User: The target is a heavy-metal-binding protein from Hydrogenivirga.

Target sequence: MRITTATLLLVLTTFLGISSAQEKFIVSFGDGGFKSYELIDSTCYVYTVKYPKEEKRLPKIMNDLIVSSAINAQRQYSKKGNALINMRISWQIAGKELIIYQVCGDVVRRK

Starting nanobody, numbered sequentially: EVQLVESGGGLVQPGGSLRLSCAASGRTDSVGSMGWYRQAPGKGRELVAGISTLSGSTGYADSVKGRFTISRDNAKNTLYLQMNSLRPEDTAVYYCAFGDIDFISDYPQLYDYWGQGTLVTVSS

The two are predicted to dock like this:
Amino acid sequence: MRITTATLLLVLTTFLGISSAQEKFIVSFGDGGFKSYELIDSTCYVYTVKYPKEEKRLPKIMNDLIVSSAINAQRQYSKKGNALINMRISWQIAGKELIIYQVCGDVVRRK
Amino acid sequence: EVQLVESGGGLVQPGGSLRLSCAASGRTDSVGSMGWYRQAPGKGRELVAGISTLSGSTGYADSVKGRFTISRDNAKNTLYLQMNSLRPEDTAVYYCAFGDIDFISDYPQLYDYWGQGTLVTVSS
């Protein structure tokens, strides 16, 4: 079995007054493959989800957690950081119908 | 599943007020986020306001801050948008949306349930 670093490129463009809004905020479950980077912070975001009636929605919910975490990190750190790397997702059941997700990662400034 | 029905749209003069309602059904105590989006002719959908169903935290687009208020009646499972000091640029179809993640976002793909929309026209 081979495990490869997966990098999900999420391009977020802010309109409000930022001429450098073209800098991409990158998310990765691995280390991003950057030559060098500065660690800005390690952070976690918590989401509560009701277990969906249709289980085919679970893959989309997982993608939405990644997107939401990238947005959270960009909003919180965009002045200092440009990537969220070493992402980890964990979860636990809370009662019959609730799943609590935790998405953690390291906010860095690459290069 | 979630069903959303908007009401309260109409024609109003600039500076006027209007209150939109969104009746939600299917998940009386839903966990997630709800919001109002709007779409003007020839434009994409943009977030107007959102609310977390667990915490009650709210968020607003800069263009409506101080003029619009989002609220939710948990007992009736109804979402409201109070719109004051309306401007011609507020003219749009307003949509109620619900997403499974308790995160307020201006990214429409995070919302899987949408109402049919209610037209708001601000015109002299």

Advisor: All structures and binding effects here are computed predictions, not experimental findings.

User: What does D102G do to the nanobody?

Advisor: This candidate is expected to be a much weaker binder. Asp102, in CDR3, only grazes the target's Thr48, yet with glycine the complex cannot be modelled reliably. So slight a contact hardly explains the loss; glycine's flexibility may unsettle the loop.

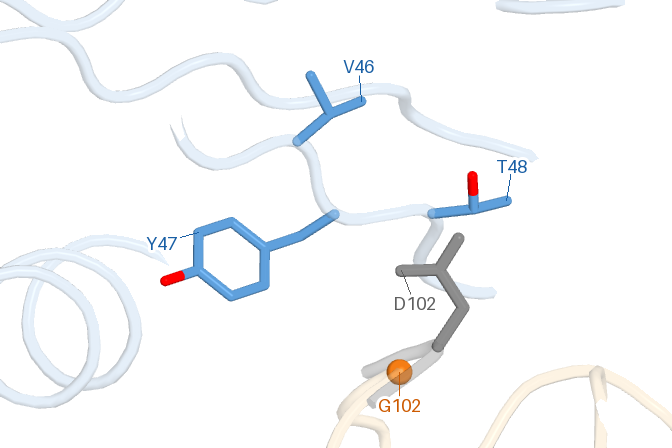
D102G near target Val46, Tyr47 and Thr48, with the old side chain gray, the new one orange and target residues blue. In every panel, a dashed line is a polar contact in that particular model; the text counts only contacts that most of the models share.

User: What about I104E?

Advisor: A much weaker binder is expected, with no dependable placement on the target. Ile104 in CDR3 hydrogen-bonds to the target's Arg75 through its backbone, which glutamate could also do. The contacts therefore leave the result unexplained, though the loop may need a nonpolar side chain here.

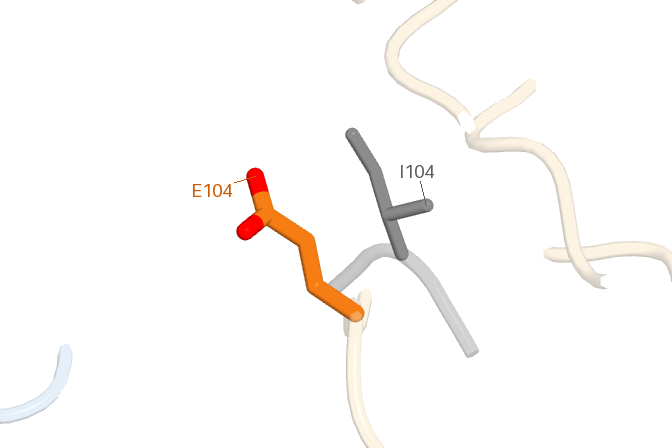
I104E, with no target residue close enough to draw.

User: And S33A, in CDR1?

Advisor: Predicted binding is about the same. Neither serine nor alanine keeps a steady contact with the target, and the starting design, still the working design, seems to tolerate losing the hydroxyl.

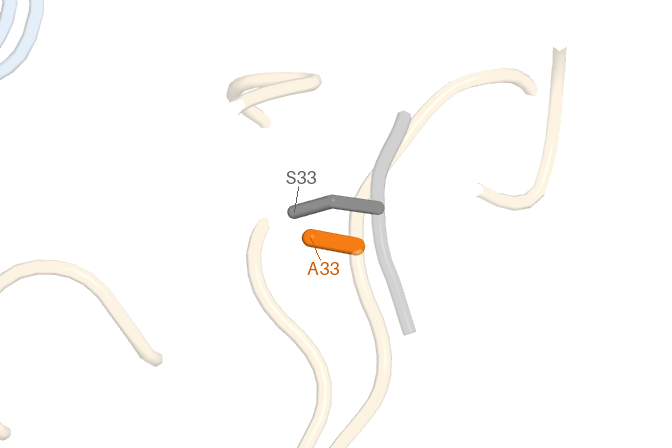
S33A, with no target residue within drawing range.

User: How does R27M fare?

Advisor: It is expected to bind about as well as the working design. Arg27 in CDR1 brushes the target's Lys50, while methionine makes no lasting contact. Removing a positive charge near lysine could help in principle, but the two probably meet too fleetingly to matter.

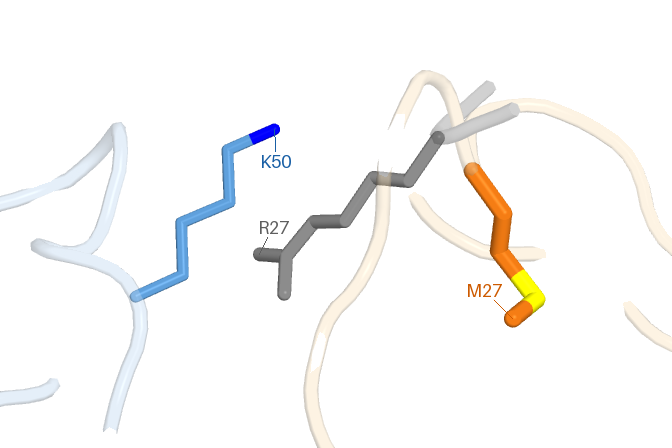
R27M beside target Lys50.

User: What happens with L110F?

Advisor: The candidate is expected to be a weaker binder. Leu110 in CDR3 rests against Asp64 and Val67 on the target's helix, and with phenylalanine the binding mode becomes uncertain. A rigid ring may fit poorly where the smaller leucine sits.

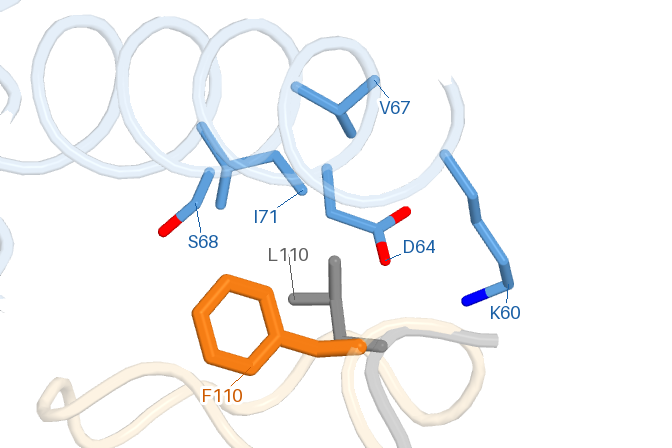
L110F with target Lys60, Asp64, Val67, Ser68 and Ile71.

User: What does Y113Q change?

Advisor: Predicted binding hardly moves. Tyr113, at the end of CDR3, has only a marginal contact with the target's Arg57, and glutamine has no steady one. The ring apparently contributes little.

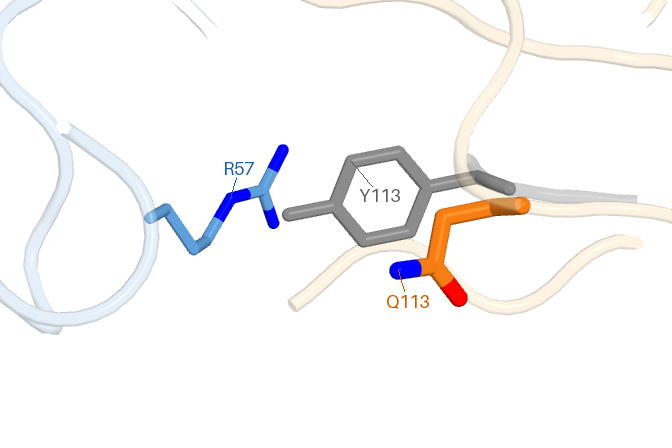
Y113Q near target Arg57.

User: And D102T?

Advisor: It is expected to be a far weaker binder. The light touch of Asp102 on the target's Thr48 gives way to a complex that cannot be placed with confidence. Since threonine and glycine both do badly, flexibility alone is not the explanation; aspartate itself may help shape CDR3.

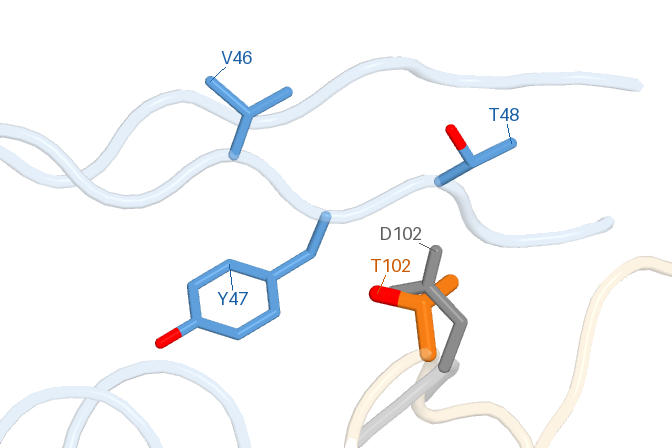
D102T laid onto the earlier design's pose, with target Val46, Tyr47 and Thr48.

User: How about Y113D?

Advisor: This one is expected to be a stronger binder, and it becomes the working design. Where tyrosine grazed the target's Arg57, aspartate forms a salt bridge with it. The nanobody's Glu1 also pairs with Arg57 and hydrogen-bonds to the backbone of target Glu54. Neutral glutamine brought no gain at 113, which suggests that the negative charge is what helps.

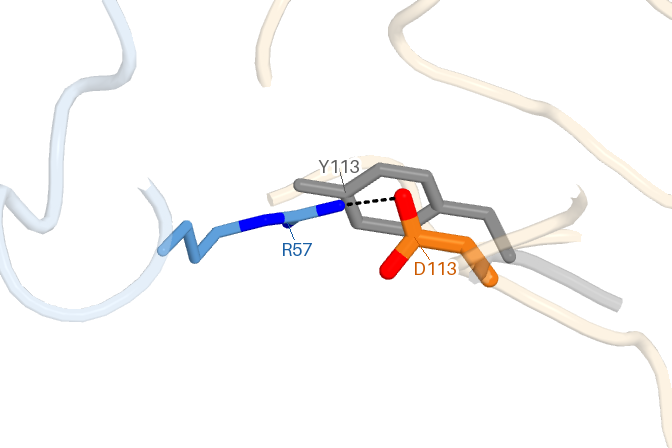
Y113D near target Arg57.

User: What does I101T do on that background?

Advisor: The prediction is a weaker binder. Ile101 in CDR3 lies against the target's Tyr47, Asp64 and Leu65, spanning strand and helix. Threonine touches Tyr47 and Val49 but lets go of the helix, and the nanobody shifts. Its Asp102 gains a backbone hydrogen bond with target Thr48 and its Asp106 meets target Arg75, while Glu1 loses its contacts. A smaller, more polar side chain probably fills this largely hydrophobic site less well.

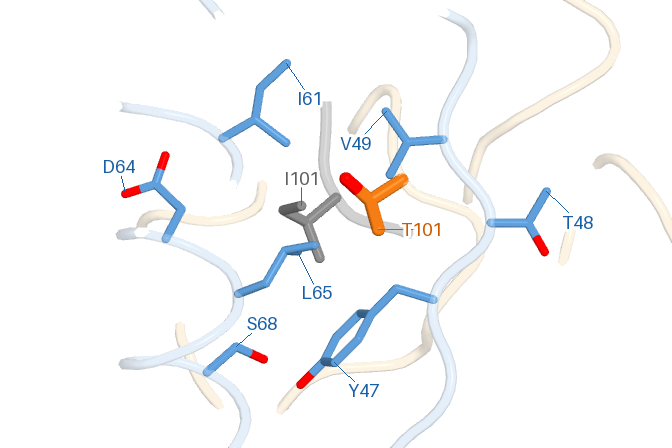
I101T among target Tyr47, Thr48, Val49, Ile61, Asp64, Leu65 and Ser68.

User: And D106H?

Advisor: A much stronger binder is expected, so the working design becomes D106H/Y113D. Asp106 in CDR3 had no steady partner. Histidine packs against the target's Asn72 and Arg75, and makes a backbone hydrogen bond with Asn72; its flat, polar ring plausibly suits these flat, polar groups.

The nanobody also repositions. Ile101 reaches target Val49, Asp102 pairs backbone to backbone with target Thr48, and Glu1 loses its hold. That backbone pairing also appeared with I101T, so it seems insufficient alone to explain the gain.

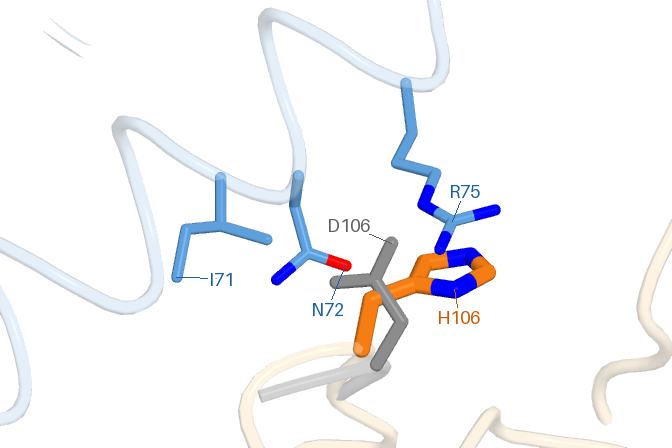
D106H, with the old binder laid onto the new pose, beside target Ile71, Asn72 and Arg75.

User: What comes of I101Y?

Advisor: It is expected to be a far weaker binder. Ile101 now nestles among the target's Tyr47, Val49 and Leu65, and tyrosine yields no credible arrangement of the complex. Together with the threonine result, this suggests a site that needs a nonpolar side chain of moderate size.

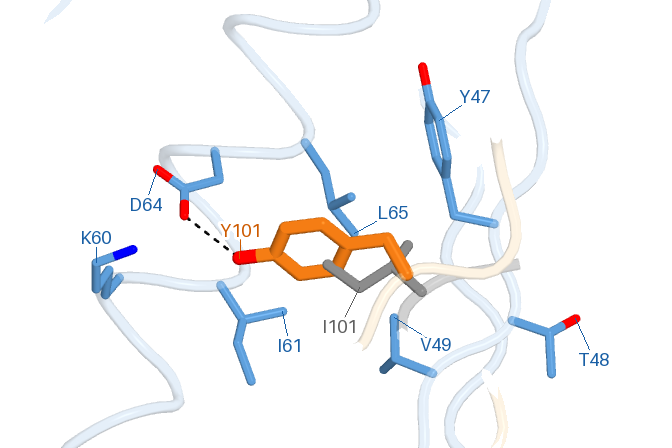
I101Y among target Tyr47, Thr48, Val49, Lys60, Ile61, Asp64 and Leu65.

User: How does F103L compare?

Advisor: Here the expectation is a much weaker binder. In the working design, Phe103 of CDR3 lies against the target's Tyr45, Tyr47 and Asn72. With leucine the placement is unreliable, perhaps because it lacks the broad aromatic face that suits neighbouring tyrosines.

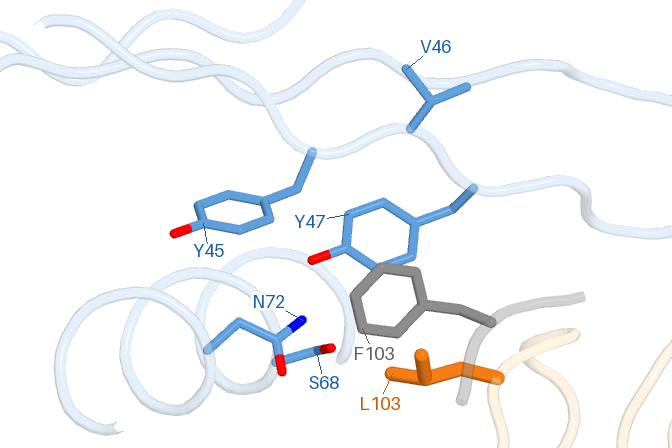
F103L with target Tyr45, Val46, Tyr47, Ser68 and Asn72.

User: What does S33A do in the current working design?

Advisor: This time it is expected to be a much weaker binder. Ser33 still has no steady target contact, yet the alanine version cannot be positioned with confidence. The contacts do not explain this, but it cautions that a substitution neutral in one background may not be neutral in another.

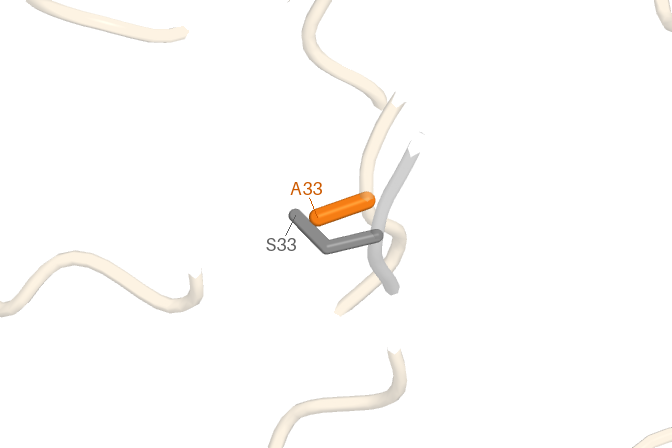
S33A, with no target residue near enough to show.

User: And F103I?

Advisor: That candidate is expected to be a far weaker binder. Phenylalanine's packing on the target's Tyr45, Tyr47 and Asn72 is replaced by an uncertain binding mode. Isoleucine, like leucine, is hydrophobic, so ring shape or size probably matters as well.

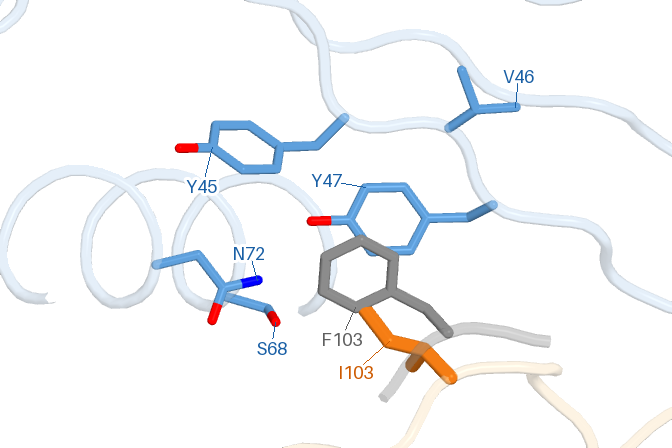
F103I with target Tyr45, Val46, Tyr47, Ser68 and Asn72.

User: What is the effect of Q109G?

Advisor: It is expected to be a stronger binder, making D106H/Q109G/Y113D the working design. Glutamine and glycine at this CDR3 position both just skim the target's Asp64, and the new contacts arise elsewhere. The nanobody's Val31 packs against target Val49, Asp100 forms a salt bridge with target Arg57, and His106 adds a hydrogen bond to target Arg75. Glycine may let the loop settle more closely.

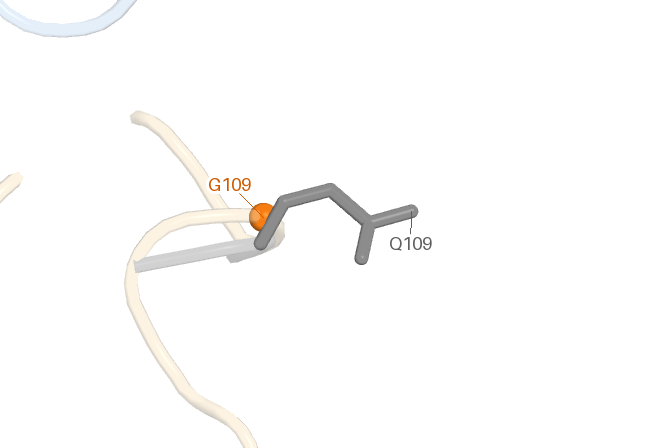
Q109G, with no target residue close enough to draw.

User: How does F103I fare with Gly109 present?

Advisor: Again a much weaker binder is expected. Phe103 still sits against the target's Tyr45, Tyr47 and Asn72, and isoleucine again leaves the complex poorly defined. Whatever freedom glycine gives the loop does not appear to compensate for the missing ring.

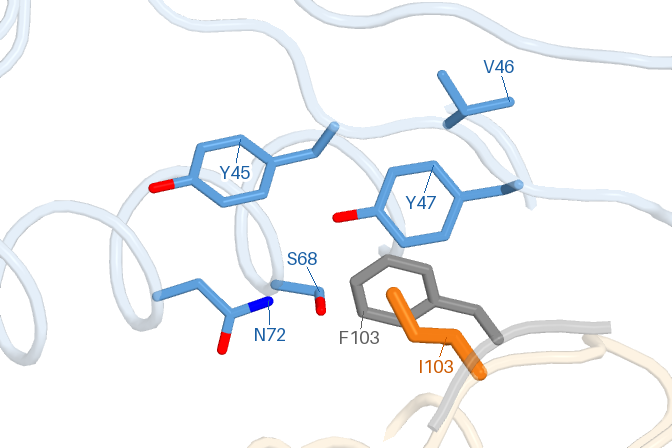
F103I near target Tyr45, Val46, Tyr47, Ser68 and Asn72.

User: What about D100E?

Advisor: Predicted binding is essentially unchanged, and the working design keeps Asp100. Either acid at this CDR3 position forms the salt bridge with the target's Arg57, whose long, flexible side chain can probably accommodate the extra length.

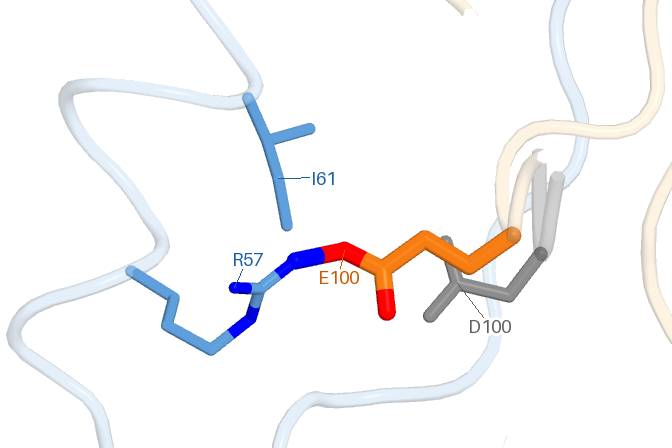
D100E with target Arg57 and Ile61.

User: And L110Y?

Advisor: This is expected to be a much weaker binder. Leu110 now packs against the target's Asp64 and Ser68, and tyrosine gives no trustworthy model of the complex. Phenylalanine also lost ground earlier, so bulky rings seem to fit badly against this stretch of helix.

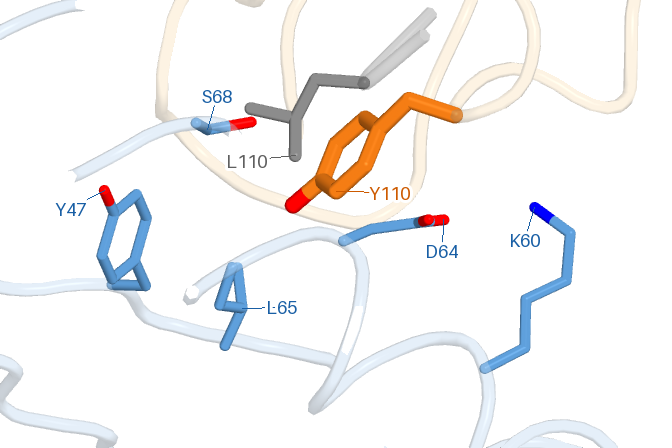
L110Y with target Tyr47, Lys60, Asp64, Leu65 and Ser68.

User: Which design comes out best overall?

Advisor: D106H/Q109G/Y113D, which has a confidently modelled interface and is expected to be a much stronger binder than the starting nanobody.

Its sequence is: EVQLVESGGGLVQPGGSLRLSCAASGRTDSVGSMGWYRQAPGKGRELVAGISTLSGSTGYADSVKGRFTISRDNAKNTLYLQMNSLRPEDTAVYYCAFGDIDFISHYPGLYDDWGQGTLVTVSS

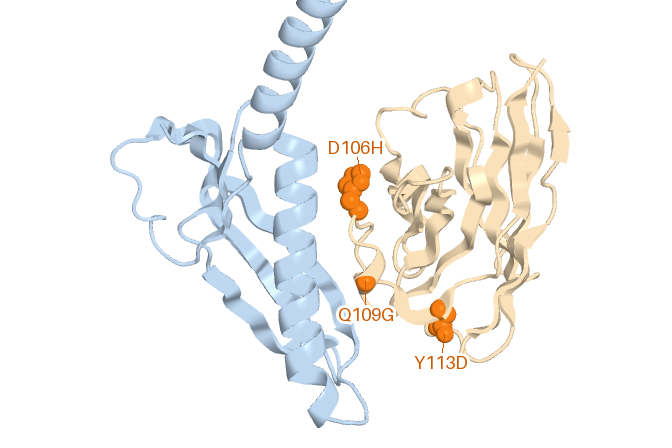
The whole final complex, with the target pale blue, the binder pale orange and side chains that differ from the start as orange spheres.

User: What does this target want from a binder?

Advisor: The predictions favor a CDR3 that spans the target's strand and helix. On the nanobody, they favor a medium-sized hydrophobic Ile101 against target Tyr47, Val49 and Leu65, and an aromatic Phe103 against target Tyr45, Tyr47 and Asn72. Between them, Asp102 pairs its backbone with target Thr48. Along the helix, they favor His106 against target Asn72 and Arg75, a compact Leu110 against target Asp64 and Ser68, and glycine at 109. The nanobody's Val31, Ser105 and Tyr107 also contribute contacts, but no substitution tests them.

Negative charge suits the target's Arg57, and either aspartate or glutamate serves at nanobody position 100. Asp113 helped when introduced, although its salt bridge is not among the final design's steady contacts.

The predictions argue against threonine or tyrosine at 101, leucine or isoleucine at 103, and aromatic rings at 110. They also disfavor glycine or threonine at 102, glutamate at 104 and, once His106 and Asp113 are present, alanine at 33, even though those positions showed little or no side-chain contact with the target when changed.